Scientist: The target is a DUF6843 domain-containing protein from Bacillales: MVGIVWWISKPNTETTIVYHLLEGFKGCINVNFNQPNEKELEIVNDTLLFVVSEHGDILTSSPYTFITDLGWHKEKAYYVDKDGKPINEINITEFPIGGYTSNGNLLSERMTRTFDPNQEQCY

The starting design is an 81-residue minibinder: PRRERRRLTVAVEDGRRNPDDGTIGPPFRVEVDIAPDMSEAEIDRIARRAAREAREEYGPESVDEESFRRHAVHAIRAALQ

Computed backbone of the complex, before any changes:
């Protein structure tokens, strides 16, 4: 019984993607993958943190498979102040889930997300 | 001149939110062949077909056909620029 229960209840290790947006930001974000001389993505305490620039861009040397290898995951978003401290949580379920594109060139791998309730397209 | 063909993967996670715990699943993937001189009508037709295929494969509760179509149109346009 114990072994069977452990296996059935094995945690689906659920990474949470957390977006930090500067207060007042509305618009699209873009995660641009495979960019040379940029930081790699990392998971710290089951969290993948995206600190979004005022222009909505994130650059990383990591590949998009870093995201797909997460499998099922959670997401959260916060407005933060200039020092990076969370001010309030955004109800991220009010916004469409983003998309991914590639034209076959690794440098073209890009993931998008919108944080604008009036904007239906981010590409 | 020969039309250059490229394979574009369209991925949408919209319909894969787990209602019990709010988790997001891996994106739906539909691949389309594009050409550099596609008209807007050809782009829309391909995007509608891709959205219909995704909805048929994964069901209406997993795929919002209009949202998927919009993602496909914008992905194709971006790839052609």
């Amino acid at each position: 019984m114990v072994g069977i229960v452990w296996w059935i209840s094995k945690p689906n290790t659920e990474t949470t993607i957390v977006y930090h947006l500067l207060e007042g930001f509305k618009g699209c974000i873009n995660v641009n993958f495979n960019q040379p001389n940029e930081k790699e993505l990392e998971i710290v305490n089951d969290t993948l943190l995206f600190v979004v620039s005022e222009h909505g861009d994130i650059l990383t040397s990591s590949p998009y498979t870093f995201i797909t290898d997460l499998g099922w995951h959670k997401e959260k978003a916060y407005y933060v102040d200039k020092d990076g401290k969370p001010i309030n949580e955004i109800n991220i379920t009010e916004f469409p889930i983003g998309g991914y594109t590639s034209n076959g060139n690794l440098l073209s791998e890009r993931m998008t997300r919108t944080f604008d309730p009036n904007q239906e397209q981010c590409y | 001149p020969r039309r250059e063909r490229r394979r574009l993967t369209v991925a949408v996670e919209d319909g894969r939110r787990n209602p019990d715990d709010g988790t997001i699943g891996p994106p739906f993937r539909v691949e389309v062949d594009i050409a550099p001189d596609m008209s807007e009508a050809e782009i829309d037709r391909i995007a509608r077909r891709a959205a219909r295929e995704a909805r048929e494969e994964y069901g209406p509760e997993s795929v919002d056909e209009e949202s998927f179509r919009r993602h496909a149109v914008h992905a194709i346009r971006a790839a052609l620029q």

What is the site like?

Colleague: It includes a target loop, Phe95 to Gly98, which leads into a strand from Gly99 to Ser102. Trp72, His73, Glu75, Arg110 and Tyr123 also belong to it. All structures and outcomes here are computed, not measured. The starting design has no reliably predicted placement on the target.

Scientist: Is the binder's Thr23 to Gln an improvement?

Colleague: No, it's a predicted step backward. This loop swap lengthens a polar side chain, but neither version docks convincingly, so contacts can't explain it. Thr23 stays.

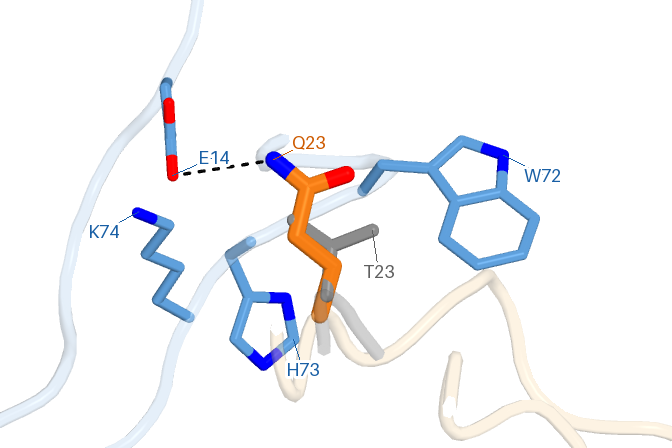
Thr23 to Gln near target Trp72, His73 and Lys74, with the old side chain gray, the new one orange and target residues blue. These views use one predicted model apiece and draw its polar contacts as dashes; only those that persist from model to model count as bonds in the text.

Scientist: Consider Val12 to Ile, Thr23 to Trp and Pro26 to Phe together. Do they raise, lower or preserve binding?

Colleague: They lower it, as modelled. They add hydrophobic bulk to the first strand and a loop, yet the placement remains uncertain. We keep the starting design.

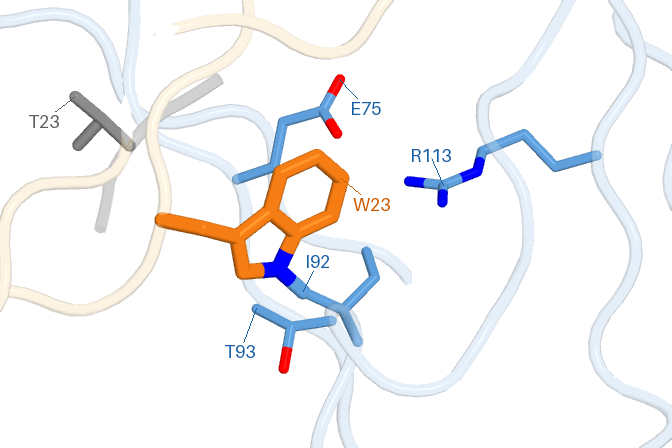
Thr23 to Trp with target Glu75, Ile92, Thr93 and Arg113, the old binder laid onto the new pose.

Scientist: With Glu13 to Ala, His71 to Phe and Ala78 to Arg, does it bind more tightly or more loosely?

Colleague: More tightly, by prediction, and a credible pose appears. The binder's loop residue Ala13 rests against target Ile97 and makes a backbone-to-backbone hydrogen bond with Gly98. From the binder's second helix, Phe71 lies over Gly99, Thr101, Gln121 and Tyr123, while Arg78 touches Arg110 despite their shared charge. Glycine leaves room for a flat ring, which may help, but no swap earns the credit alone. This is the best design so far.

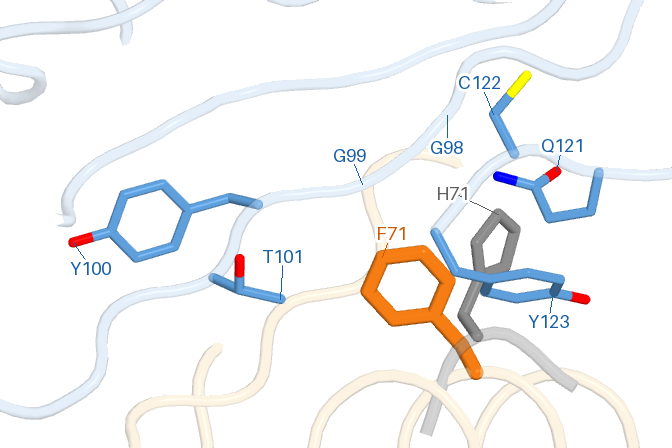
His71 to Phe with target Gly99, Thr101, Gln121 and Tyr123.

Scientist: How should Arg16 to Phe, Arg29 to Gln and Arg78 to Ala rank against that?

Colleague: About level in the predictions. The binder's loop residue 16 goes from grazing target Trp72 to resting on it, and strand residue 29 has no lasting contact either way. Ala78 gives up both the contact and the likely repulsion with Arg110. The pose shifts, and gains and losses may cancel. None is kept.

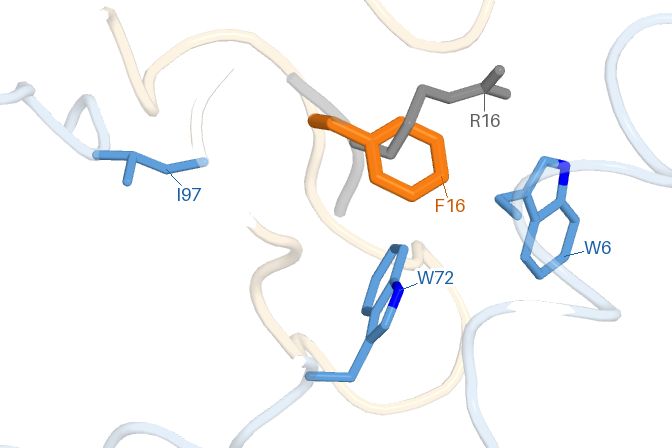
Arg16 to Phe with target Trp6, Trp72 and Ile97.

Scientist: Is binding enhanced by Val12 to Asn, His74 to Asn and Leu80 to Ile?

Colleague: Yes, predicted binding is greatly enhanced. The binder's Val12 only brushed target Gly98 and Gly99, whereas Asn12 hydrogen-bonds to the Gly98 backbone, as does the binder's Asp14 now. In the second helix, residue 74 still meets target Tyr123, and residue 80 makes no lasting contact. Polar groups pairing with exposed backbone plausibly help, though no swap is isolated. All three carry forward.

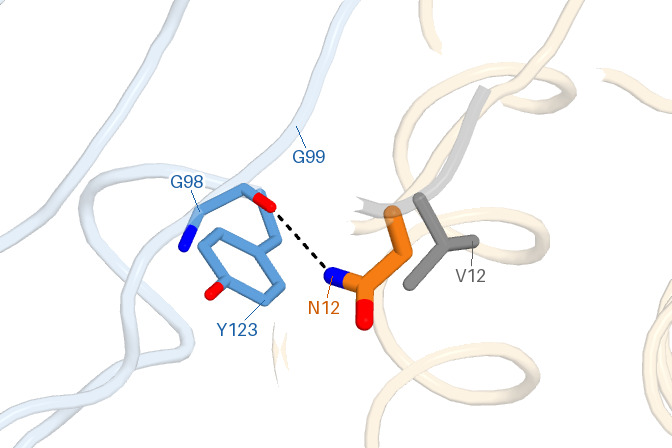
Val12 to Asn with target Gly98, Gly99 and Tyr123.

Scientist: How does Asp14 to Asn look?

Colleague: Very poor, with a steep predicted decline. The binder's loop residue Asp14 sits against target Pro96 and hydrogen-bonds to the backbone of Ile97 and Gly98. Asn keeps those bonds but loses Pro96, and the binder's Asn12 lets go of Gly98. A charged carboxylate may hold backbone NH groups better than a neutral amide. Asp14 stays.

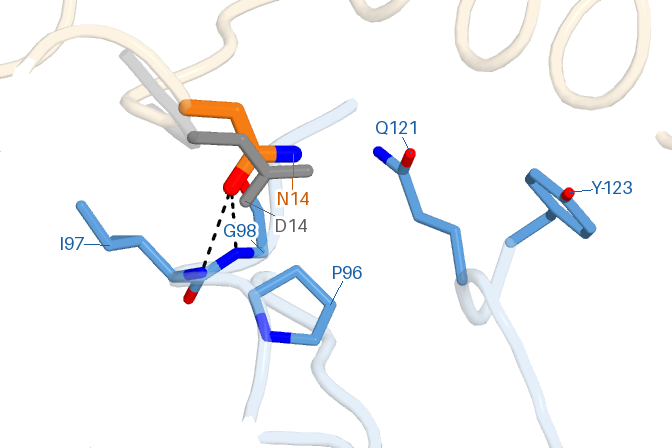
Asp14 to Asn with target Pro96, Ile97 and Gly98.

Scientist: Is Leu8 to Pro an improvement over the best design so far?

Colleague: No, it's a large predicted step backward. Leu8, in the binder's first strand, leans on target Asn103; with Pro, there is no dependable pose. Proline lacks a backbone NH and may disrupt the strand, so Leu8 remains.

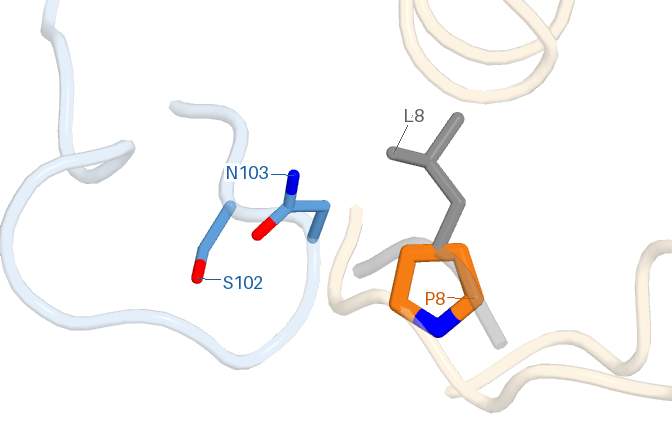
Leu8 to Pro with target Ser102 and Asn103.

Scientist: Consider Ile24 to Arg. What happens to binding?

Colleague: It drops sharply in the prediction. The binder's loop residue Ile24 nestles among target His73, Glu75 and Ile97 and pairs with the His73 backbone. Arg leaves the docking uncertain. Even with Glu75 nearby, this spot seems to favor a compact hydrophobic group, and Ile24 stays.

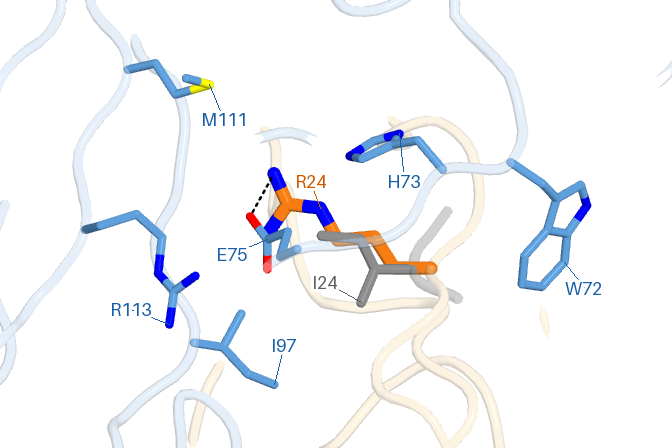
Ile24 to Arg with target His73, Glu75, Ile97 and Arg113.

Scientist: Does Phe71 to Ile bind more tightly or more loosely?

Colleague: Far more loosely, as computed. The binder's Phe71 covers target Gly99, Tyr100, Thr101 and Tyr123, and with Ile the pose becomes unreliable. Hydrophobicity alone seems insufficient, since a branched chain can't supply the ring's broad face. We keep Phe71.

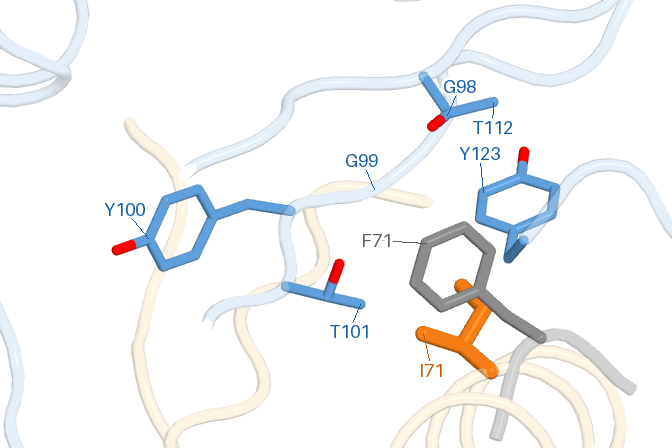
Phe71 to Ile with target Gly99, Tyr100, Thr101 and Tyr123.

Scientist: Where does a variant with Asn12 to Arg, Arg16 to Tyr and Arg78 to Pro rank?

Colleague: Far below the best design so far, by prediction. It replaces binder residues that meet target Gly98, Trp72 and Arg110, and no convincing pose survives. Losing Asn12's hydrogen bond or putting proline in a helix could each hurt, but we can't separate them. All are dropped.

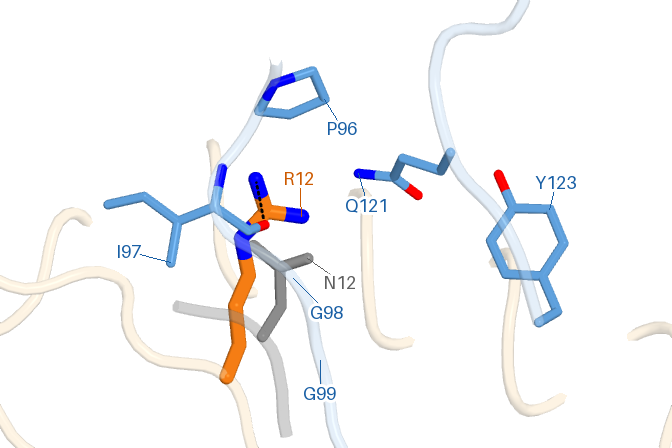
Asn12 to Arg with target Ile97, Gly98, Gly99 and Tyr123.

Scientist: Is binding enhanced by Arg7 to Pro?

Colleague: Yes, modelled binding is enhanced, and Pro7 is kept. At the start of the binder's first strand, Arg7 skimmed target Ser102 and Asn103, and Pro skims only Asn103. That doesn't explain the gain, though proline might stiffen the entry to the strand.

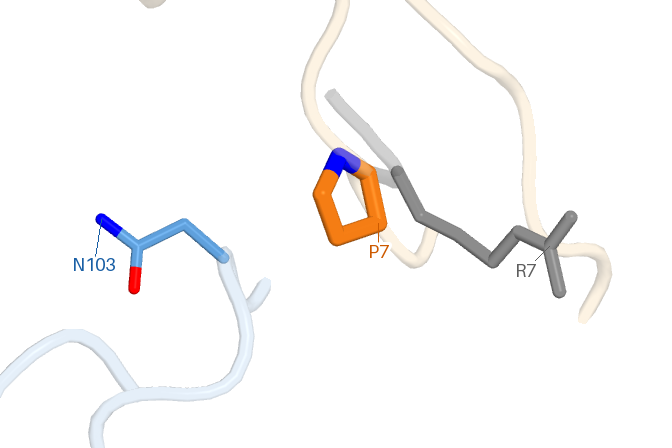
Arg7 to Pro with target Asn103.

Scientist: With Pro7 in place, how does Asp14 to Asn look?

Colleague: Very poor, as predicted binding falls heavily. Asn14 only grazes target Ile97, giving up Pro96 and its hydrogen bonds. The binder's Ala13 also loses Gly98, while Arg16 and Asn18 leave Trp72. Asp14 seems to organize the surrounding loop, and it stays.

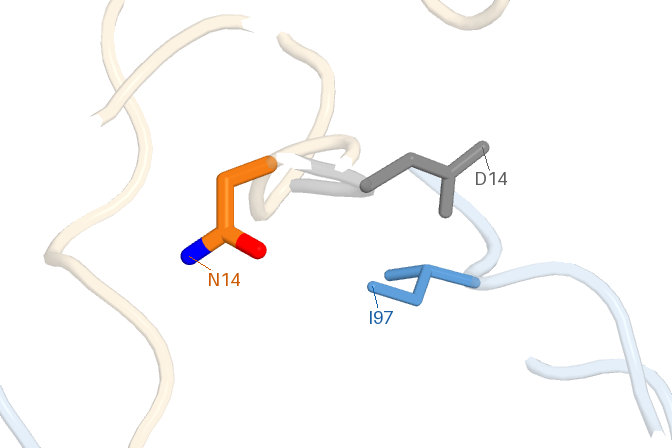
Asp14 to Asn with target Ile97, the old binder laid onto the new pose.

Scientist: Is Val10 to Ile an improvement?

Colleague: No, it's a computed step backward. Either residue, in the binder's first strand, has only glancing contact with target Tyr100, so the interface offers no explanation. Val10 is retained.

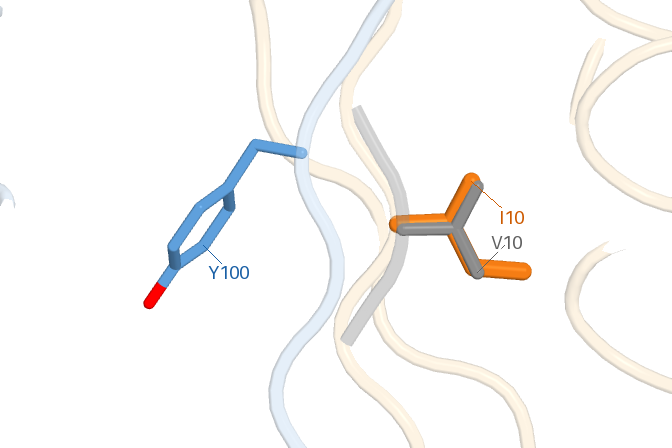
Val10 to Ile with target Tyr100.

Scientist: Does Glu61 to Asp raise, lower or preserve binding?

Colleague: It roughly preserves predicted binding. This binder loop position keeps its charge and has no lasting target contact in either form. Glu61 stays.

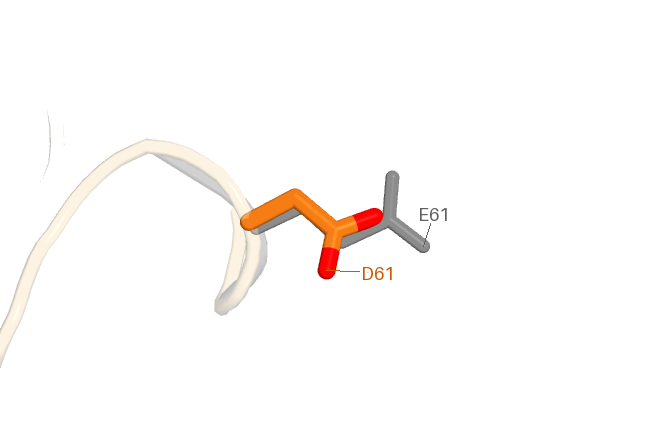
Glu61 to Asp, with no target residue close enough to be drawn.

Scientist: Take Ile24 to Leu, Phe71 to Lys and Ala75 to Leu together. Tighter or looser?

Colleague: Much looser in the prediction, with no trustworthy pose. Binder residues 24 and 71 were both well seated on the target, and helical Ala75 lightly touched target Thr101 and Tyr123. Losing the ring fits the Phe71 to Ile result, but reshaping residue 24 or crowding residue 75 could contribute. None carries forward.

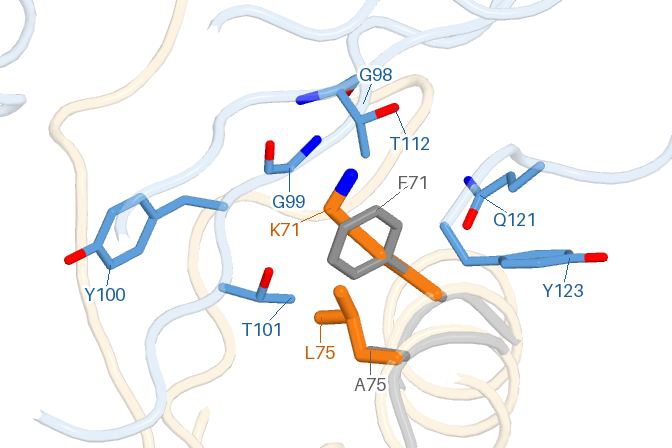
Phe71 to Lys and Ala75 to Leu with target Gly99, Tyr100, Thr101 and Tyr123, the variant laid onto the earlier design's pose.

Scientist: How should Asp14 to Glu be ranked?

Colleague: Far below the best design so far, as modelled. Glu keeps the charge but loses its hold on target Pro96, Ile97 and Gly98. A new salt bridge from binder Arg70 to target Glu120 doesn't compensate. Alongside Asn, this suggests that both length and charge matter, so Asp14 remains.

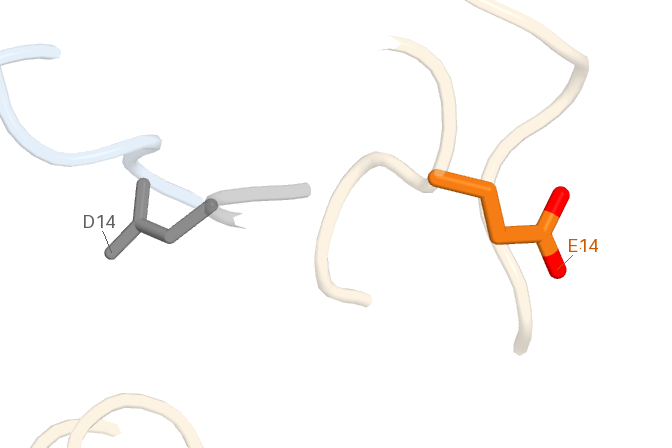
Asp14 to Glu, the old binder laid onto the new pose, with no target residue close enough to be drawn.

Scientist: Is binding enhanced by Arg5 to Leu?

Colleague: Yes, predicted binding is enhanced, and Leu5 carries forward. The swap removes a positive charge from a loop near the binder's N-terminus. Neither residue steadily touches the target, so contacts don't account for it.

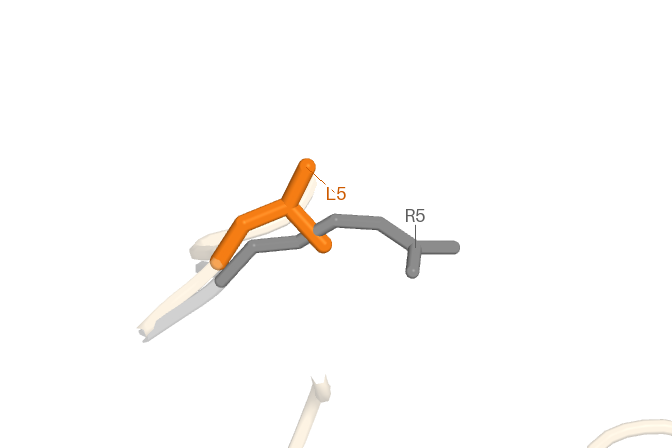
Arg5 to Leu, with no target residue close enough to be drawn.

Scientist: And how does Asp14 to Asn look alongside Leu5?

Colleague: Very poor, with a large computed loss. Asn14 holds the target's Ile97 backbone but releases Pro96 and Gly98, and binder Arg16 leaves target Trp72. The amide again seems an inadequate substitute, and Asp14 stays.

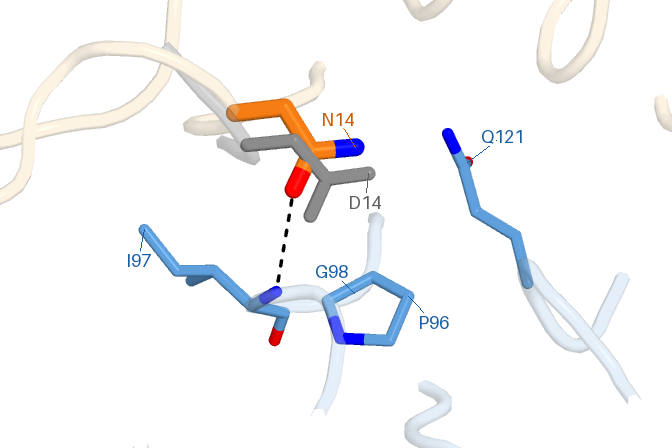
Asp14 to Asn with target Pro96, Ile97 and Gly98.

Scientist: Is Phe28 to Pro an improvement?

Colleague: Yes, a predicted improvement, and it's kept. Neither residue at this binder loop position steadily meets the target. However, binder Thr9 gains contact with target Tyr100 and Pro26 with Trp72, while Arg29 leaves Tyr64 and Tyr100. Proline may act indirectly by shaping the loop.

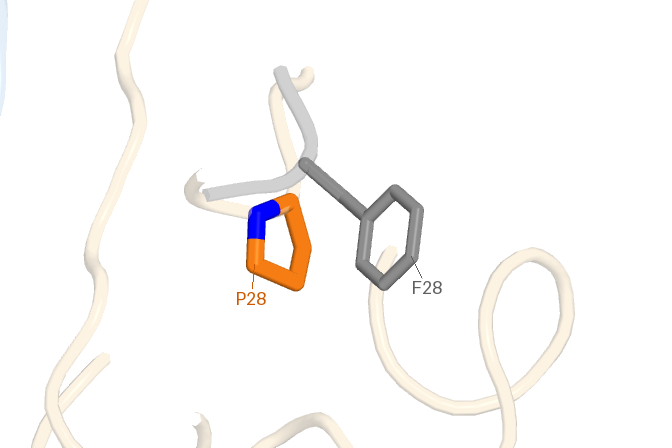
Phe28 to Pro, with no target residue close enough to be drawn.

Scientist: Which design is best overall?

Colleague: That last variant, which has a confidently modelled interface and ranks far above the start. It carries Leu5, Pro7, Asn12, Ala13, Pro28, Phe71, Asn74, Arg78 and Ile80: PRRELRPLTVANADGRRNPDDGTIGPPPRVEVDIAPDMSEAEIDRIARRAAREAREEYGPESVDEESFRRFAVNAIRRAIQ

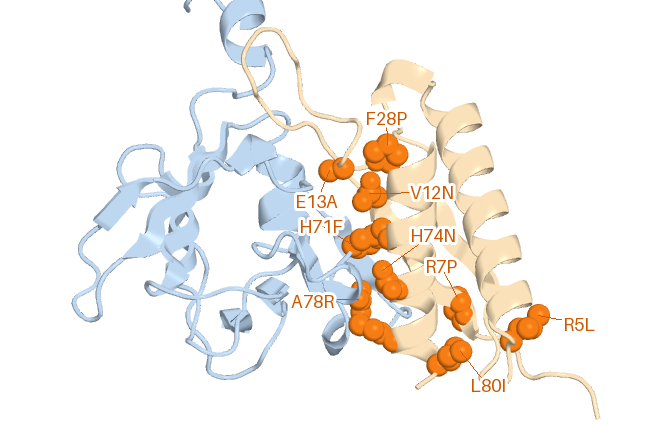
The final complex, with the target pale blue, the binder pale orange and side chains that differ from the start as orange spheres.

Scientist: So what does this target want from a binder?

Colleague: The predictions favor an intact strand along the target's own, with binder Thr9, Ala11 and Ala13 pairing with the backbone of Ser102, Tyr100 and Gly98. They favor short polar side chains against the target's Ile97 and Gly98 backbone, especially Asp14, with Asn12 beside it. They also favor compact, hydrophobic Ile24 among target His73, Glu75 and Ile97, and the Phe71 ring over target Gly99 to Thr101. Binder Arg17 adds a salt bridge to target Glu75, though no swap tests it.

They disfavor neutralizing or lengthening Asp14, putting Arg at 24, removing the ring at 71 and placing proline at 8, within the strand. Proline at 7 and 28, with little or no target contact, is favored, as is Leu5, for reasons the contacts leave open.